Designing a minibinder against the HicA toxin

A histidine on a strand of the target marked one side of the binding site, which ran across neighbouring strand residues to the face of a helix. The target was HicA, the toxin of a toxin-antitoxin system from Alphaproteobacteria, and the binder was a helical protein of 77 residues. All structures and binding outcomes described here came from computation, not from experiment.

Target sequence: MDHRHRKVLHALFAHPVSGNINFTSVQHMLTELGADIDNRSGARIGVTLKGHTVVFHHAHKTLPVEEVLQVKKFLTDSGIDPADYPV

Starting binder: SRLEELLNDPRTRRILDRALEAMAEKFPDGKASEDEVDTALFYALRRIGGPDFVIPAELFDYAFDQFMAYMKRVRNQ

Predicted structure:
């Protein structure tokens, strides 16, 4: 995974939770992790990673804090550890 | 099925039921576009499920279909 996307991954796990994470950057980072991104109708985004398919909503350029927490949980549930992708 | 597993989970079932109730309150005359339902349903599930509830796509699709059917019934009354 390129260094830019490793930075995005670490930002999702930052303390305190960041409100300045770009949604499109998260999508590209997820794709590098092997996720399939389904941009359905409107703002709904389907994400499939390691056999799990979930939905997020792309209404703004940055993720609201609630979605940052949900993406973080999705990554953790999918076995992704930021320590495996050093910055 | 994955949907059956989700619907049999008590926490997930409670979140779904409360989200559909909130949707019915938001659109009491059954008049909303698909985009309005899609957006409102997503935010209802997120609000009720909380930050540790990642919305499974199968659950979203089921809830969406259930609410579209509900709106059709309300409009036909």
């Amino acid at each position: 995974m390129d260094h830019r996307h490793r930075k995005v991954l670490h930002a999702l796990f930052a303390h305190p939770v960041s409100g300045n994470i770009n949604f499109t950057s998260v999508q590209h980072m997820l794709t590098e992790l092997g996720a399939d991104i389904d941009n359905r109708s409107g703002a709904r985004i389907g994400v499939t990673l390691k056999g799990h398919t979930v939905v997020f909503h792309h209404a703004h350029k940055t993720l609201p804090v609630e979605e940052v927490l949900q993406v973080k949980k999705f990554l953790t549930d999918s076995g992704i550890d930021p320590a495996d992708y050093p910055v | 099925s994955r949907l059956e597993e989700l619907l049999n989970d008590p926490r997930t079932r409670r979140i779904l039921d409360r989200a559909l109730e909130a949707m019915a309150e938001k659109f009491p005359d059954g008049k909303a576009s698909e985009d309005e339902v899609d957006t409102a349903l997503f935010y209802a599930l997120r609000r009720i499920g909380g930050p540790d509830f990642v919305i499974p796509a199968e659950l979203f699709d089921y809830a969406f279909d259930q609410f579209m059917a509900y709106m059709k019934r309300v409009r036909n009354q």

In the starting model, Phe42 and Tyr43 of the binder's third helix met that histidine, His57. The following loop crossed the target's helix near Gln70 and paired with its strand at Val55, and the binder's fourth helix lay beside the target's Thr53 and Arg44. In each round, a script mutated the best design so far, called the parent, and the variant was compared with it. Mutations always refer to the binder.

Round 1. D38E and E58D were predicted to be tolerated, with binding about unchanged. In the third helix, the binder's Asp38 had formed a salt bridge with the target's Arg44. The longer glutamate still lay against that arginine but hydrogen-bonded to the target's Ser41 instead, so one polar contact may have compensated for another. Shortening Glu58 in the fourth helix removed only a marginal contact with the target's Thr53. The parent was retained.

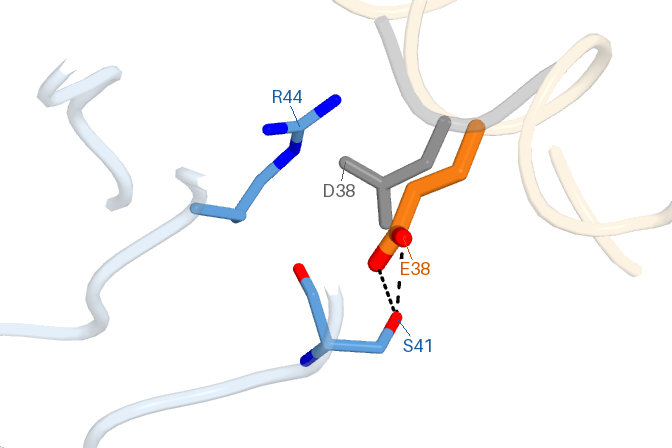
D38E beside the target's Ser41 and Arg44, with the old side chain in gray, the new one in orange and target residues in blue. The close-ups each come from a single predicted structure, whose polar contacts are dashed; only those that persist from model to model count as bonds in the text.

Round 2. R2Q, P51Q and P56N were predicted to diminish binding sharply, and were discarded. No reliable bound arrangement emerged. In the parent's first helix, Arg2 had hydrogen-bonded to the backbone of the target's Gly51. In its loop, Pro51 had rested on the target's Leu69, while Pro56 grazed the target's Thr53 and Val54. Proline restricts the backbone, so replacing both may have loosened the loop, although no single mutation could be blamed.

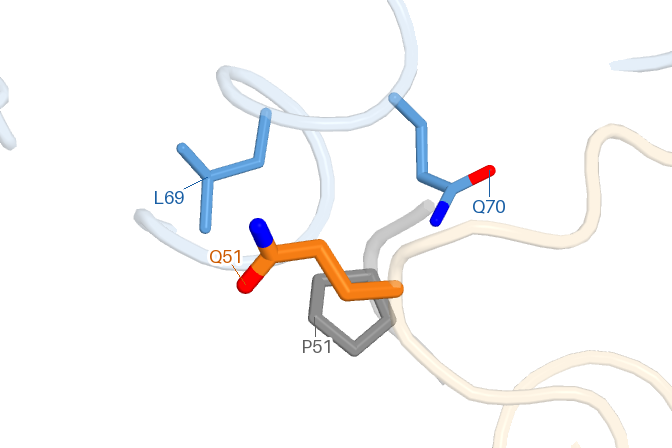
P51Q with the target's Leu69 and Gln70.

Round 3. With F53L, V54I and E58R, the binder was far less likely to bind, by the model, and the parent stood. The variant could not be placed with confidence. The binder's Val54, in the loop, had nestled among the target's Val54, Phe56, Gln70, Lys73 and Phe74, a pocket lined by hydrophobic groups and the stems of long polar side chains. Isoleucine preserved the chemistry but may have fitted poorly. Alternatively, losing the ring of Phe53 may have disturbed the loop, whose backbone bonded there to the target's Gln70. Arginine also reversed the charge at peripheral position 58.

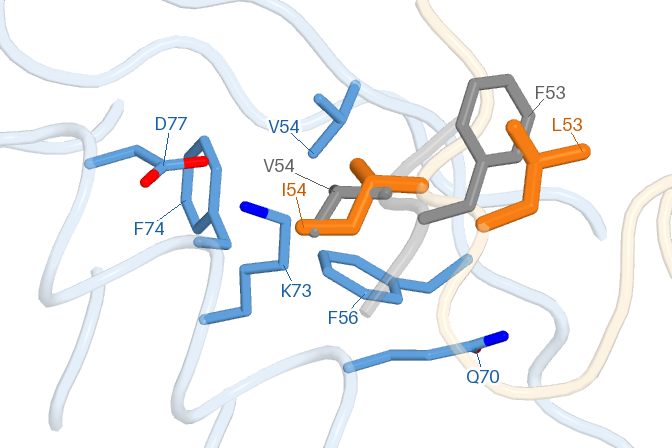
V54I and F53L with the target's Val54, Phe56, Gln70, Lys73 and Phe74.

Round 4. The predicted effect of Y43K and V54H was strongly negative, and neither was kept. The binder's Tyr43 had both leaned on the target's His57 and hydrogen-bonded to it, a combination that a flexible lysine would struggle to reproduce. Histidine at position 54 brought a polar ring to a pocket previously filled by a small aliphatic group. Either change could explain why the model found no convincing complex.

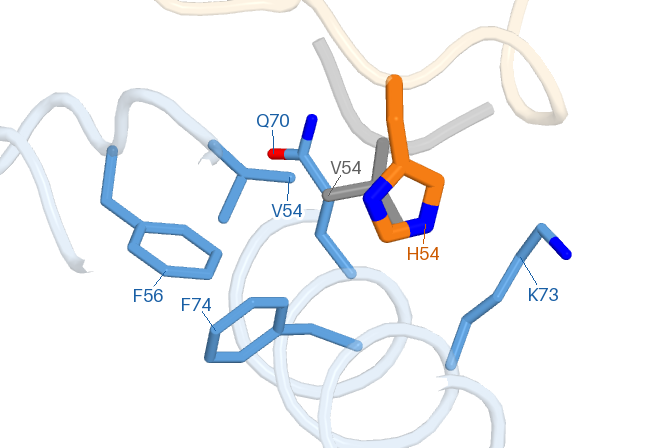
V54H among the target's Val54, Phe56, Gln70, Lys73 and Phe74.

Round 5. D52N and V54L left predicted binding essentially where it was. Leucine kept most of the valine's pocket contacts, though not that with the target's Phe56, and Asn52 settled against the target's Lys73, which the aspartate had only brushed. The backbone hydrogen bond to the target's Gln70 moved from the binder's Phe53 to Pro51, which left the target's Leu69. The binder's Asp61 also gained a salt bridge with the target's Arg40. The pocket thus appeared able to accept a larger aliphatic residue with some adjustment, but the parent was unchanged.

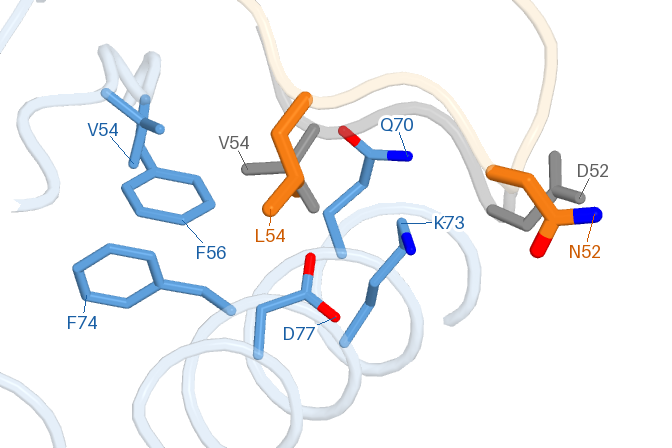
V54L and D52N with the target's Val54, Phe56, Gln70, Lys73 and Phe74.

Round 6. F42H and F60L were predicted to be severely damaging and were dropped. The binder's Phe42 had covered the target's Val55, Phe56 and His57, while Phe60, from the fourth helix, lay on the target's Arg44 and Val55. Broad nonpolar rings suit such a strand surface. Making one more polar and the other smaller plausibly weakened this cover, but the variant gave no dependable structure of the complex to inspect.

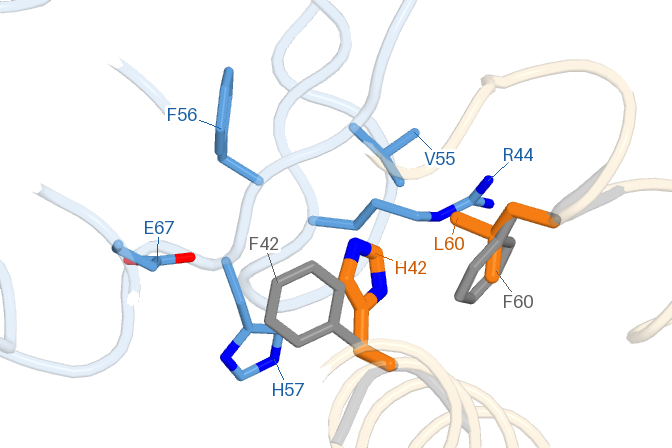
F42H and F60L, laid onto the parent's pose, with the target's Arg44, Val55, Phe56 and His57.

Round 7. E34K and D61Y were predicted to boost binding, and the variant became the parent. Position 34, in the third helix, had no lasting contact with the target before or after. In the fourth helix, Tyr61 gave up the aspartate's salt bridge with the target's Arg44 and only skimmed that residue, while the binder's Ala57 gained contact with the target's Val54. These contacts did not readily explain the gain, but they suggested that the salt bridge was dispensable.

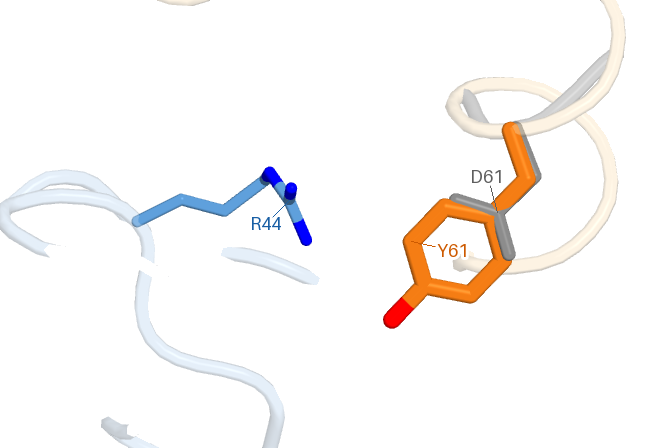
D61Y beside the target's Arg44.

Round 8. V54S and I55T made binding much less likely, by the model, so the parent remained. No trustworthy complex was obtained. The binder's Ile55 had paired backbone to backbone with the target's Val55 and also lay against it. Threonine could in principle keep that pairing, but both mutations put hydroxyl groups in place of hydrocarbon. Burying them without hydrogen-bond partners would probably be costly, particularly in the pocket around position 54.

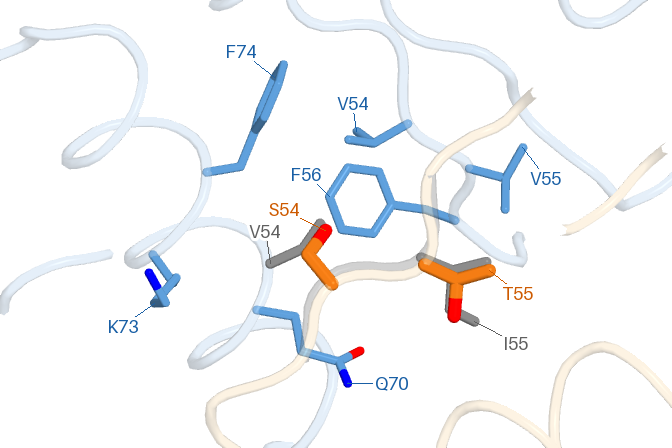
V54S and I55T, laid onto the parent's pose, with the target's Val54, Val55, Phe56 and Phe74.

Round 9. For F53M and Y61Q, the predicted effect was heavily negative, and the pair was rejected. The binder's placement became uncertain. Its Phe53 had bonded to the target's Gln70 only through the backbone, and Tyr61 had scarcely reached the target's Arg44, so direct contacts explained little. Together with round 3, this hinted that the Phe53 ring supported the binder's own loop, though neither round tested it alone.

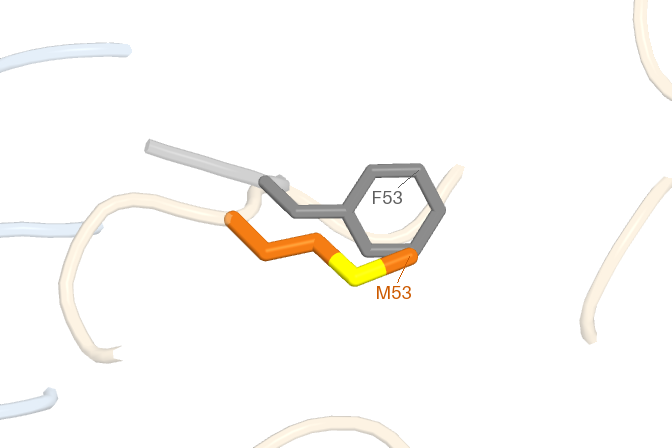
F53M, with no target residue close enough to be drawn.

Round 10. F42Y and A57Q were predicted to diminish binding and were not carried forward. Tyr42 kept the phenylalanine's strand contacts and added a hydrogen bond to the target's Glu67. At the start of the fourth helix, Gln57 still bonded to the backbone of the target's Thr53, but its packing shifted from the target's Thr53 and Val54 to Val55. New hydrogen bonds appeared elsewhere, yet the binder's Tyr43 lost its bond to the target's His57, and the binder's Arg46 and Val54 left the target's Glu66 and Phe56, respectively. The added polar contacts apparently did not repay the altered fit.

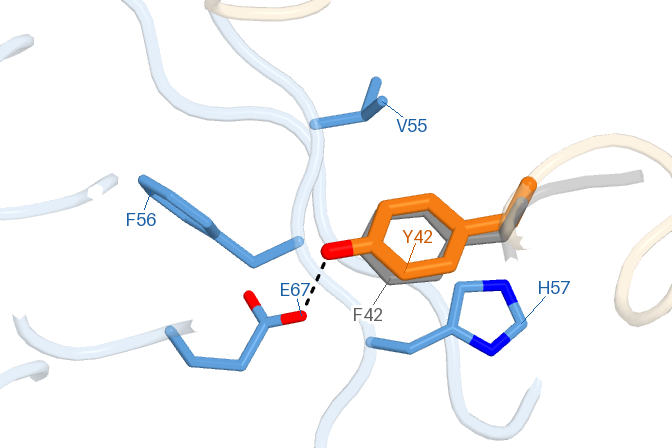
F42Y with the target's Val55, Phe56, His57 and Glu67.

Round 11. F42I and I55Y were predicted to do great damage to binding, leaving the parent in place. The pair exchanged an aromatic residue for a branched one and the reverse, both beside the target's Val55. Isoleucine may have covered too little of the strand, or tyrosine may have crowded the backbone pairing. Without a credible bound model these possibilities could not be separated, but hydrophobic character alone seemed insufficient.

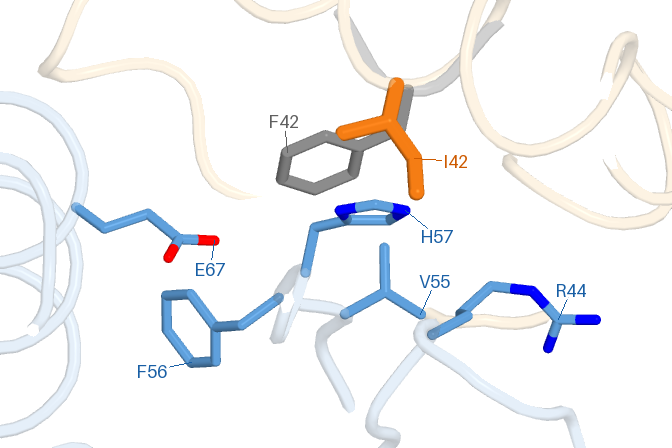
F42I, laid onto the parent's pose, with the target's Val55, Phe56 and His57.

Round 12. R46L and D52F were predicted to be advantageous, and both entered the parent. In the third helix, Arg46 had lain against the target's Glu66 and Gln70 without forming a salt bridge, and leucine kept those contacts with no charge to accommodate. In the loop, Phe52 packed against the target's Lys73, whose hydrocarbon stem offers a surface for a ring. The binder's Thr39 reached the target's His57, Phe42 reached its Glu67, and Pro51 formed a backbone hydrogen bond with its Gln70. The Tyr43 hydrogen bond and the contact between the binder's Val54 and the target's Phe56 were lost, as in round 10, so those losses alone evidently did not decide the outcome. Better nonpolar packing along the target's helix was a reasonable explanation for the gain.

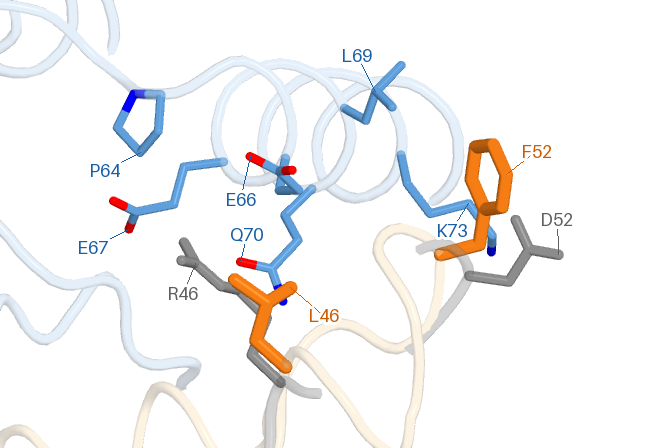
R46L and D52F with the target's Glu66, Gln70 and Lys73.

Round 13. The predicted effect of T39L and E58Q was neutral, and they were not adopted. Leu39, in the third helix, touched the target's His57 as threonine had, while Gln58 lost a faint contact with the target's Thr53. The binder's Val54 regained the target's Phe56, but Tyr43 slipped off His57. Contacts seemed to have been redistributed without net benefit.

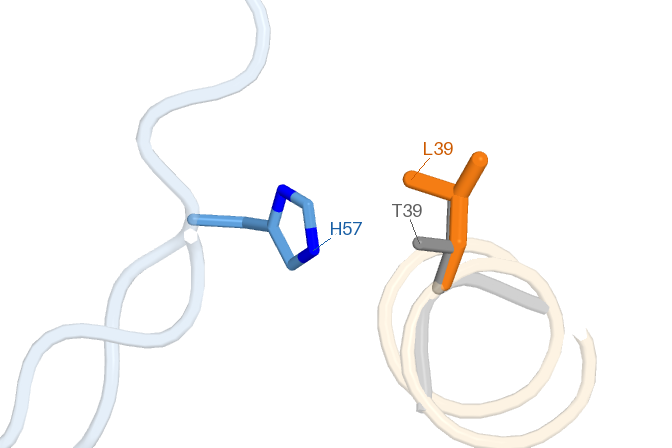
T39L beside the target's His57.

Round 14. P51M, I55Q and F60M were predicted to reduce binding drastically and were set aside. The model no longer settled on a bound position. The binder's Pro51 had fitted against the target's Glu66 and Leu69, and Ile55 and Phe60 had both covered the target's Val55. All three replacements were more flexible, and glutamine was also polar, so the variant probably lost shape and hydrophobic contact together.

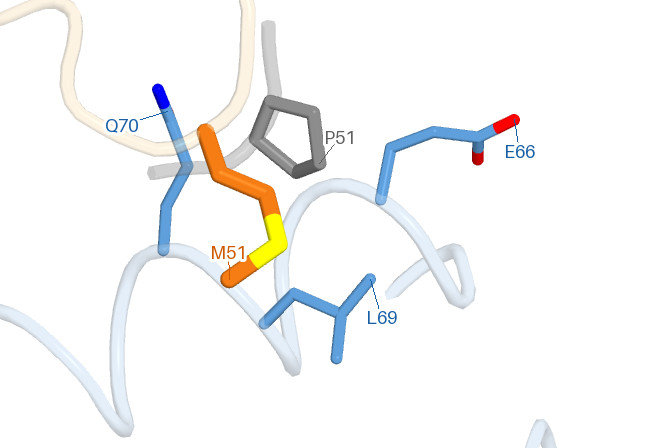
P51M with the target's Glu66, Leu69 and Gln70.

Round 15. With F52D and Y61D, which restored two starting residues, the design was less likely to bind, by the model. Asp61 formed salt bridges with the target's Arg40 and Arg44, and the binder's Arg47 gained one with the target's Glu66. However, the ring contacts with the target's Lys73 and Arg44 were given up, the binder's Asp38 stopped packing against Arg44, and Pro51 lost its backbone bond to the target's Gln70, which bonded to the binder's Gly50 instead. Exposed salt bridges compete with water and may have been worth less than the packing they displaced. The parent kept both aromatic residues.

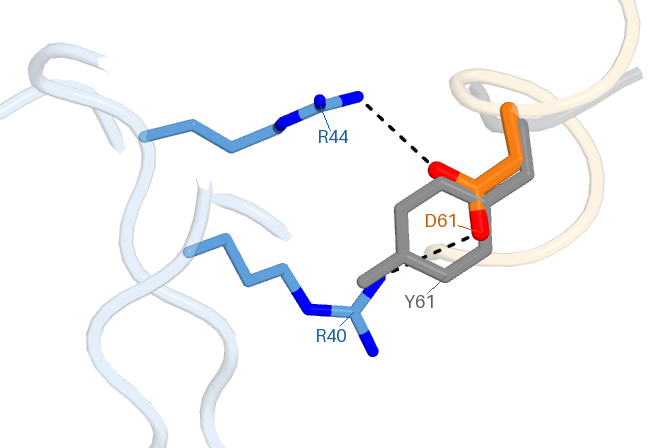
Y61D with the target's Arg40 and Arg44.

Round 16. R2L, E4A and F64L had a positive predicted effect and were adopted. Positions 2 and 4, in the first helix, had no persistent target contact in either parent or variant, the early Arg2 hydrogen bond having already disappeared. Leu64, in the fourth helix, just grazed the target's Arg44. The contacts did not account for the improvement, which may have arisen within the binder itself.

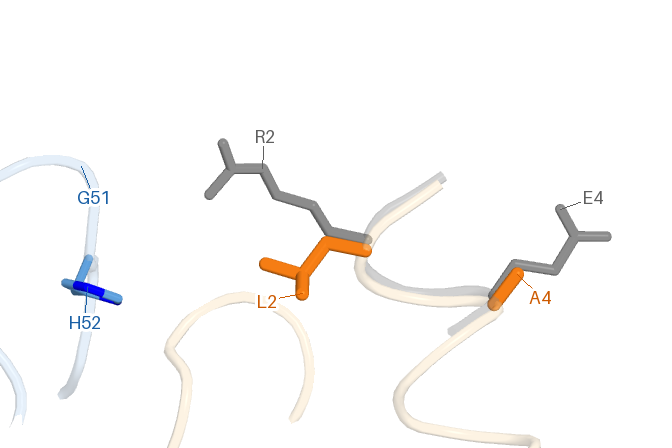
R2L and E4A, shown with the target's Gly51 and His52.

The variant from round 16 was the best overall. It carried R2L, E4A, E34K, R46L, D52F, D61Y and F64L, had a confidently modelled interface, and was predicted to be far more likely to bind than the starting design.

Final binder: SLLAELLNDPRTRRILDRALEAMAEKFPDGKASKDEVDTALFYALLRIGGPFFVIPAELFYYALDQFMAYMKRVRNQ

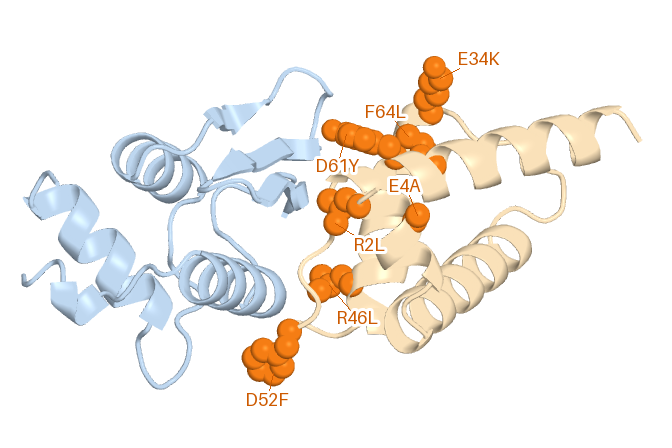
The final complex, with the target in pale blue, the binder in pale orange and side chains that differ from the start as orange spheres.

For this target, the predictions favored a closely fitted, largely hydrophobic core. An aliphatic residue at binder position 54, valine or possibly leucine, filled the pocket by the target's Val54, Lys73 and Phe74. The binder's Ile55 and Ala57 paired with the target's strand, Phe42 and Phe60 covered that strand, and Pro51 and Phe53 presented backbone to the target's Gln70. Around this core, the binder's Thr39 and Tyr43 hydrogen-bonded to the target's His57, and Asp38 supplied a salt bridge to its Arg44.

At the rim, the predictions favored designs with leucine at position 46 and aromatic residues at 52 and 61, although the last two were not among the final model's main contacts. They disfavored variants with polar replacements in the core, altered ring positions at 42, 53 or 60, or loss of the loop prolines, as well as trading packing for exposed salt bridges. Because every round combined mutations, these preferences applied more firmly to groups of residues than to any one side chain.